Student: The target is a MerR family transcriptional regulator from Actinomycetes: MQVTVVLQARLKSSRTRKGAGMRYLPIGEIANKARVRASALRYWEERGLLPGTRREGGRRVWPATTLRRVALIKMAQRAGFTLAEITQLLTDDTTPSATRQWRDMATRKLPELDRHIAQIQALRQAVADCLECGCMNFDQCVLLGATDATP

The starting binder is a nanobody: DVQLVESGGGLVQPGGSLRLSCAASGRTDDVQTMGWFRQAPGKEREFIGAINVYFGITYYAVSEKGRFTISRDNSKNTLYLQMNSLRPEDTAVYYCAATDKDLDDLSESDVDYWGQGTLVTVSS

Computed backbone of the complex, before any changes:
Amino acid sequence: MQVTVVLQARLKSSRTRKGAGMRYLPIGEIANKARVRASALRYWEERGLLPGTRREGGRRVWPATTLRRVALIKMAQRAGFTLAEITQLLTDDTTPSATRQWRDMATRKLPELDRHIAQIQALRQAVADCLECGCMNFDQCVLLGATDATP
Amino acid sequence: DVQLVESGGGLVQPGGSLRLSCAASGRTDDVQTMGWFRQAPGKEREFIGAINVYFGITYYAVSEKGRFTISRDNSKNTLYLQMNSLRPEDTAVYYCAATDKDLDDLSESDVDYWGQGTLVTVSS
Repeated sequence: MQVTVVLQARLKSSRTRKGAGMRYLPIGEIANKARVRASALRYWEERGLLPGTRREGGRRVWPATTLRRVALIKMAQRAGFTLAEITQLLTDDTTPSATRQWRDMATRKLPELDRHIAQIQALRQAVADCLECGCMNFDQCVLLGATDATP
Repeated sequence: DVQLVESGGGLVQPGGSLRLSCAASGRTDDVQTMGWFRQAPGKEREFIGAINVYFGITYYAVSEKGRFTISRDNSKNTLYLQMNSLRPEDTAVYYCAATDKDLDDLSESDVDYWGQGTLVTVSS
């Protein structure tokens, strides 16, 4: 199975047409298109992660470009970033102090990501081995495989 | 709204390679997931793989792992399908697909926009 995860540091999106006649989407439509719960969107907004909120008829609405930002937040959370780290990851602040904070976070985070990748790869291999052997008792197979690895 | 135009299909010998292209135009800012499907003669259309436009994360159907690679050129709004080690059973019409939803798998019912298809024939 080839599951390729290609991280592009950023998606450079031209939004010129959308910027001039910016579409705003209610929270329910954002939730549906982004495949997240509305409660997550409210939570992220409260933490300052979703800028551009407006009110239309008492309902929260966001610019359609918010969909890209939600996708970034989802991805970072799944990768184990805390909300504080996600806030730093998404900052537009280019001051020397903000740049240093970003660099410090990234320097710490890269080794953590490497460990997570290795752990996931090891688990994937253990599942594949269990399928090959036909044991179908993952707890026992994983223990035997992990403890029986010899030099 | 969004127009998808495939190209690159044709006749190729078994074991050969082919790269399909899908150019997207129109309101492409709405597109979150793009992918490839194919339909062999007499069979139902089947999913090949998809790519998330924000991160370039690709997902593949189990049946074609290892031989097919999906990639995208964000600057040209162009999706690619690189097919290697082609076999006669890969003969099909290949379709580009897109949706405005952030999906990691793509069913026909999720597709908002289809291309016209490009024929790939693998034959001696």

How does it sit?

Tutor: These binders have not been made or tested, so every structure and outcome is a prediction. Numbering runs sequentially along each chain, not by an antibody scheme.

In CDR1, D30 forms a salt bridge with target R23, while binder R27 puts a like charge near that arginine. In CDR2, Y54, F55 and I57 cover a helical patch made of target R68, A71, L72 and M75. In CDR3, D100 pairs with target K33, and L103 rests against target R35. Binder D102 makes a backbone-to-backbone hydrogen bond with target K33 and a salt bridge with target K74.

Student: Briefly, D30→W and binding?

Tutor: It improves predicted binding, and this variant becomes the current lead. Aspartate offers a salt bridge, whereas tryptophan lies against target R23, L25, I30, K33, P63, A64 and L67. The pose shifts, and binder Q32 also reaches target L67. Covering this largely nonpolar patch probably outweighs the lost charge pair.

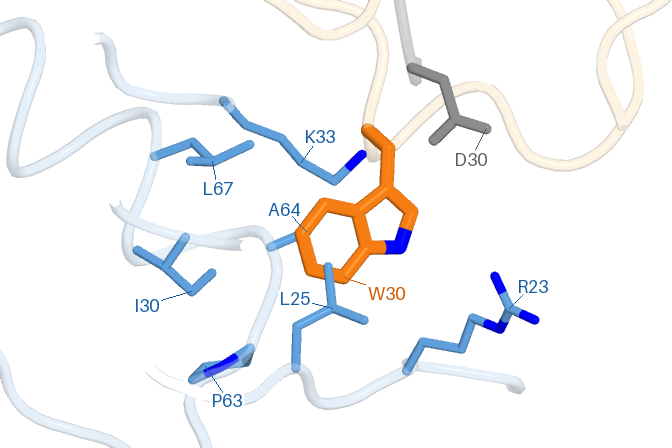
D30→W, with the old side chain gray, the new one orange, and target residues including R23, L25, I30 and L67 blue. Only one of the repeated predictions is pictured each time, with dashes for its possible hydrogen bonds; the text counts only contacts that most of the models share.

Student: Is the D104→P variant worse at binding than the current lead?

Tutor: Yes, it is predicted to be worse. Neither residue holds a steady target contact, but the binder moves and its D102 loses touch with target A34. Proline restricts the backbone, which may distort CDR3.

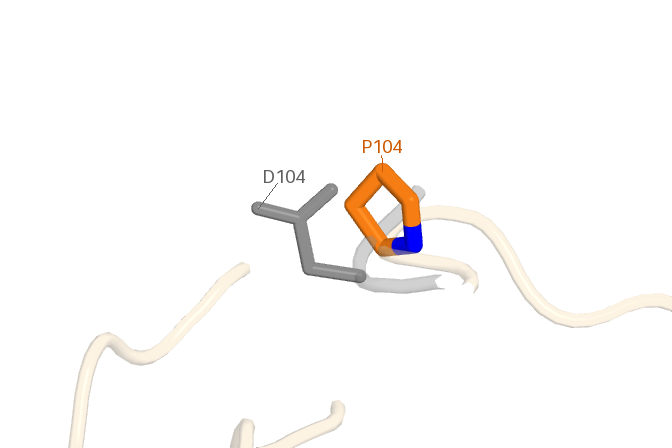
D104→P, with no target residue close enough to draw.

Student: Would ordering L106→Y give me a better binder?

Tutor: No, the prediction is a far worse one. L106 has no lasting target contact, and the tyrosine variant cannot be placed reliably. The contacts do not explain this loss.

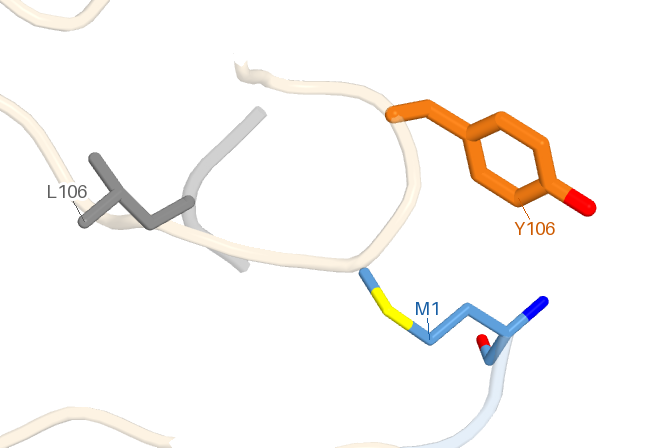
L106→Y laid onto the earlier pose, with target M1.

Student: Which way does L103→V shift affinity?

Tutor: Upward, by prediction, so valine joins W30 in the current lead. Leucine rests against target R35 and valine only grazes it, but binder K101 and D102 now meet that arginine, and binder D110 forms a salt bridge with it. The smaller side chain may let its neighbours approach.

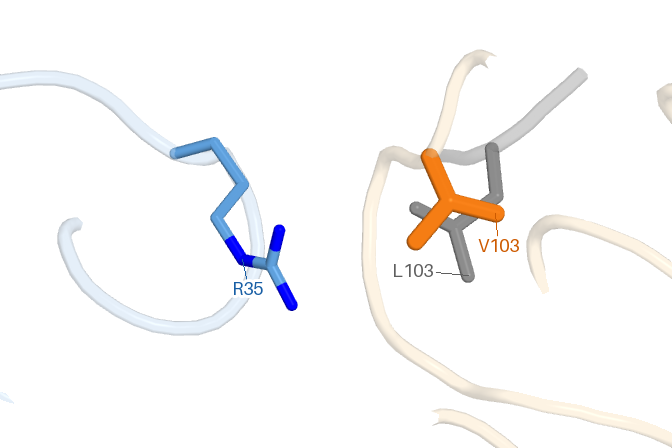
L103→V beside target R35.

Student: What does F55→L do to binding?

Tutor: It greatly impairs modelled binding. Leucine touches the same target residues, A71, L72 and M75, yet the pose changes. Binder D100 loses its packing against target K33, and binder K101 and D102 leave target R35. The phenyl ring's shape may help seat the binder so that CDR3 can engage.

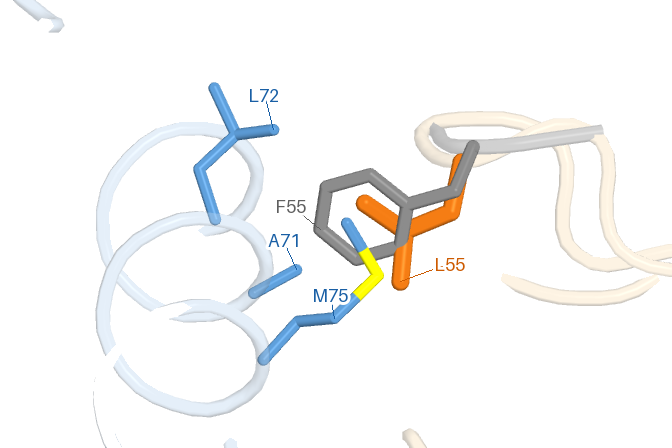
F55→L with target A71, L72 and M75, the old binder laid onto the new pose.

Student: Is W30→E worse than the current lead?

Tutor: Yes, far worse in the prediction. Glutamate makes salt bridges with target R23 and K33 and still touches A64, but gives up L25, I30, P63 and L67. As the binder shifts, its F55 gains target L11, while its D29, Q32 and K101 lose contacts. Charge pairing seems a poor substitute for nonpolar coverage here.

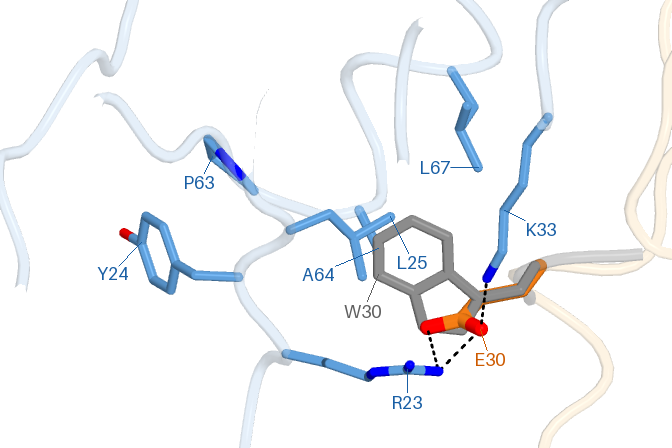
W30→E among target residues including R23, L25, K33 and A64.

Student: Would F55→W give me a better binder?

Tutor: No, it is expected to be worse. Tryptophan keeps target L72 and M75 but loses A71, and in the altered pose binder K101 and D102 again leave target R35. Since leucine also falls short, I infer that this site prefers phenylalanine's size and shape.

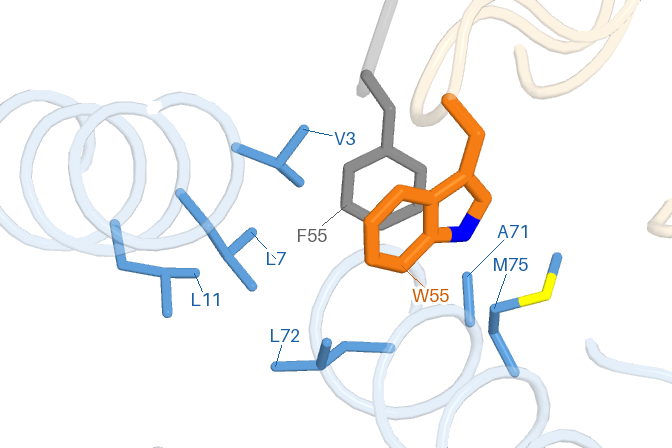
F55→W with target residues including L11, A71, L72 and M75.

Student: Predict the direction in which G56→E moves affinity.

Tutor: Neither direction; computed affinity is about the same, so glycine stays. It has no steady contact, and glutamate only brushes target V6, although the pose shifts. So marginal a contact apparently adds little.

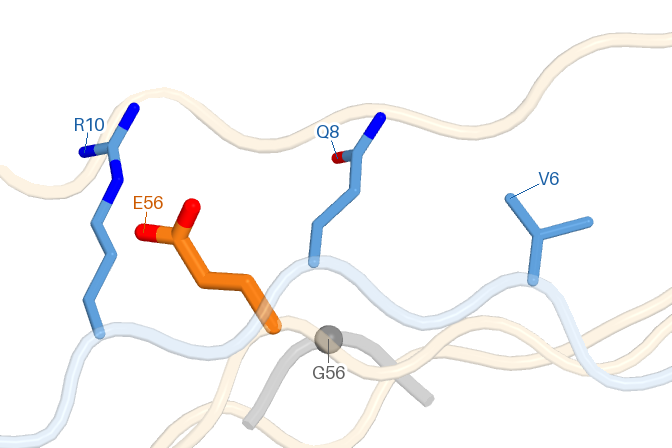
G56→E near target V6, Q8 and R10.

Student: Briefly, R27→Q/W30→L/D104→R and binding?

Tutor: Essentially no predicted effect, and the current lead stands. Glutamine replaces the like-charge encounter with target R23 by a hydrogen bond. Leucine keeps only R23 from tryptophan's patch, and position 104 loses a faint contact with target R78. The pose moves, separating binder D29 and Q32 from target A64 and L67. Relief of repulsion may offset lost packing, but these edits cannot be judged separately.

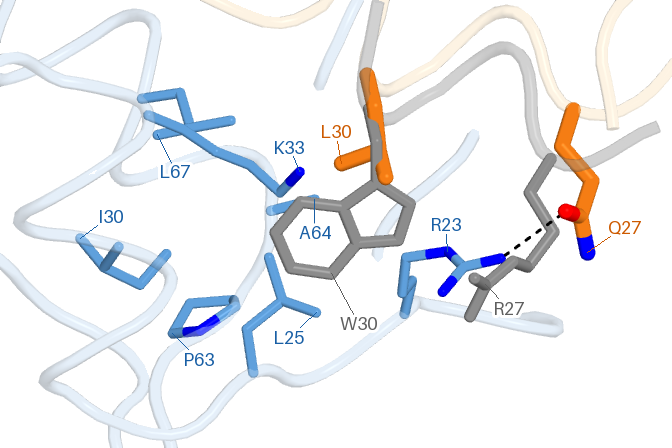
R27→Q/W30→L with target residues including R23, L25, I30 and L67.

Student: Is F55→R/T58→V/D105→A a worse binder than the current lead?

Tutor: Yes, it is computed to be far worse, with no dependable pose. Binder T58 and D105 have no steady target contacts to lose, while F55 covers target A71, L72 and M75. Placing a charge on that nonpolar surface is a plausible cause, though the other edits may contribute.

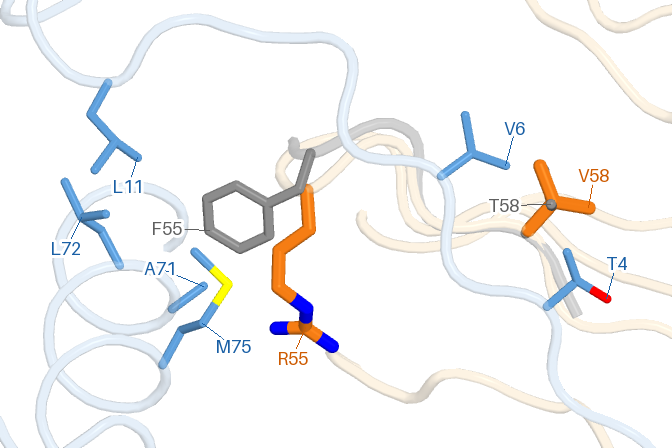
F55→R/T58→V laid onto the earlier pose, with target residues including A71, L72 and M75.

Student: Would ordering K101→D improve on what I have?

Tutor: No, expect a far worse binder. Lysine lies against target R35, and the aspartate variant has no trustworthy placement. An acid near arginine sounds attractive, but lysine's long nonpolar stem may matter more than charge.

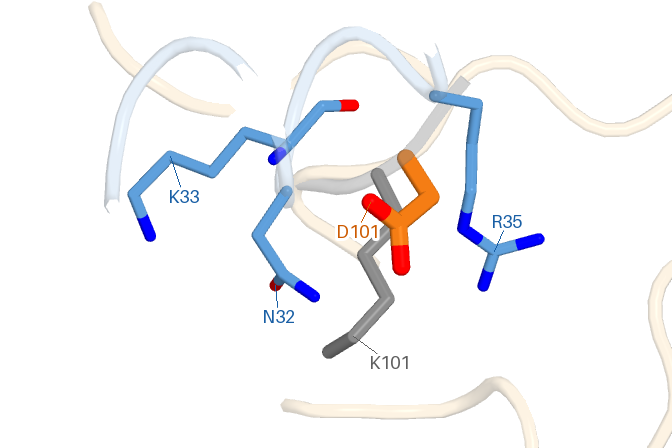
K101→D laid onto the earlier pose, with target N32, K33 and R35.

Student: Where does W30→D/Y54→F/K101→L send affinity?

Tutor: Sharply downward, by prediction, leaving the pose uncertain. The edits remove the large ring at position 30, the hydroxyl of a tyrosine lying against target L67, R68 and A71, and the lysine beside target R35. The earlier gain from D30→W makes its reversal a suspect, but this variant isolates nothing.

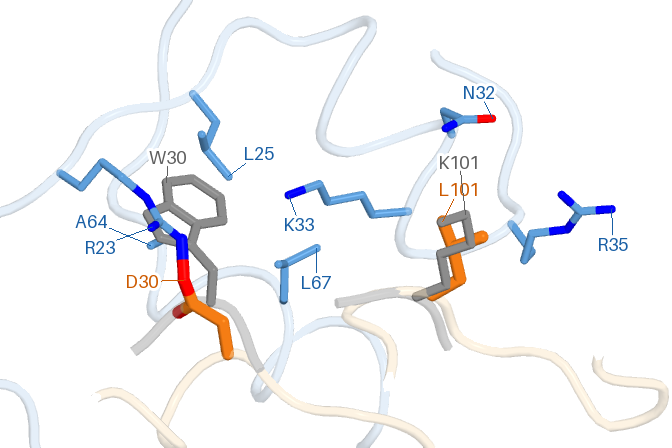
W30→D/K101→L with target residues including R23, K33, R35 and L67.

Student: And the effect of T33→V/D100→E/K101→L on binding?

Tutor: It improves modelled binding, and all three edits enter the current lead. Binder position 33 has no steady contact before or after. E100 keeps aspartate's salt bridge to target K33 and adds one to R23, plausibly through its longer reach. L101 lies against target K33 instead of R35, and binder D102 and D110 also let go of R35. No single edit earns the credit, but those R35 contacts appear dispensable.

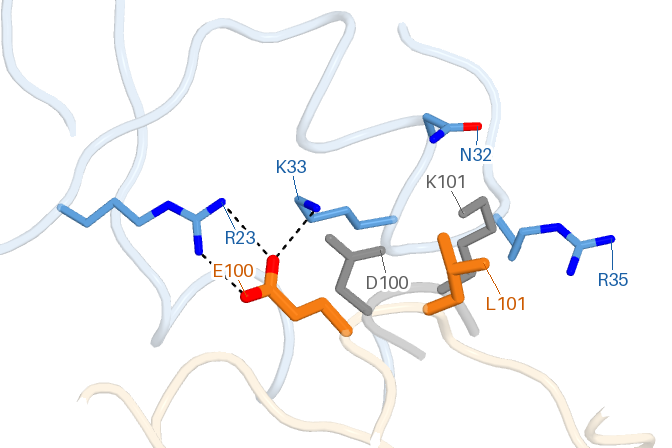
D100→E/K101→L with target R23, N32, K33 and R35.

Student: Is W30→D alone worse than this current lead?

Tutor: Yes, it is predicted to be far worse. Tryptophan covers target R23, L25, I30, P63, A64 and L67, and with aspartate no convincing pose emerges. This supports the suspicion that W30→D hurts the earlier combination too.

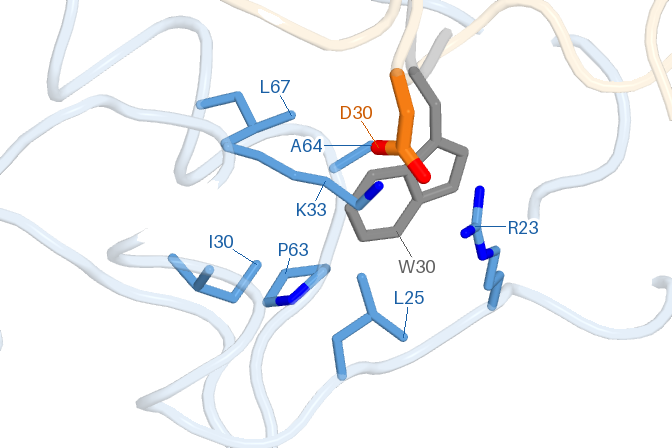
W30→D laid onto the earlier pose, with target residues including R23, L25, I30 and L67.

Student: Would D29→K get me a better binder?

Tutor: No, a far worse one is predicted. Aspartate sits against target A64, and the lysine variant cannot be positioned with confidence. Extra positive charge may be unwelcome in a loop near target R23, but the A64 contact alone does not explain it.

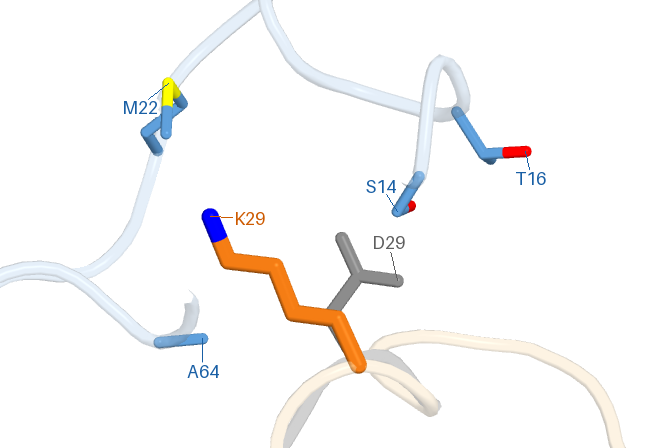
D29→K laid onto the earlier pose, with target S14, T16, M22 and A64.

Student: Which design comes out best overall?

Tutor: The one carrying D30→W/T33→V/D100→E/K101→L/L103→V. It is predicted to bind far better than the start, with a confidently modelled interface.

Its sequence is: DVQLVESGGGLVQPGGSLRLSCAASGRTDWVQVMGWFRQAPGKEREFIGAINVYFGITYYAVSEKGRFTISRDNSKNTLYLQMNSLRPEDTAVYYCAATELDVDDLSESDVDYWGQGTLVTVSS

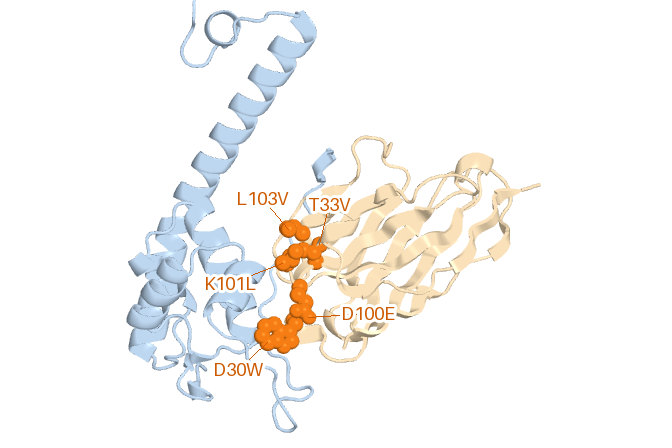
The whole final complex, with the target pale blue, the binder pale orange, and side chains that differ from the start as orange spheres.

Student: What does this target want from a binder?

Tutor: The predictions favor two nonpolar anchors: tryptophan at binder position 30, over the patch around target L25, I30 and L67, and phenylalanine at 55, against target A71, L72 and M75. Leucine at 30 holds level in the one combination tried. Around these anchors, binder D29 meets target A64, and binder Q32 and Y54 meet target L67.

In CDR3, they favor acids facing the target's basic residues: E100 toward R23 and K33, and D102 toward K74, with its backbone bonded to K33. They also favor a small valine at 103 and accept leucine at 101, though E100 and L101 are supported only as a group with binder V33.

They argue against acids at 30, leucine or tryptophan at 55, aspartate at 101 and lysine at 29. Proline at 104 and tyrosine at 106 are disfavored too, even though those positions have little or no contact with the target.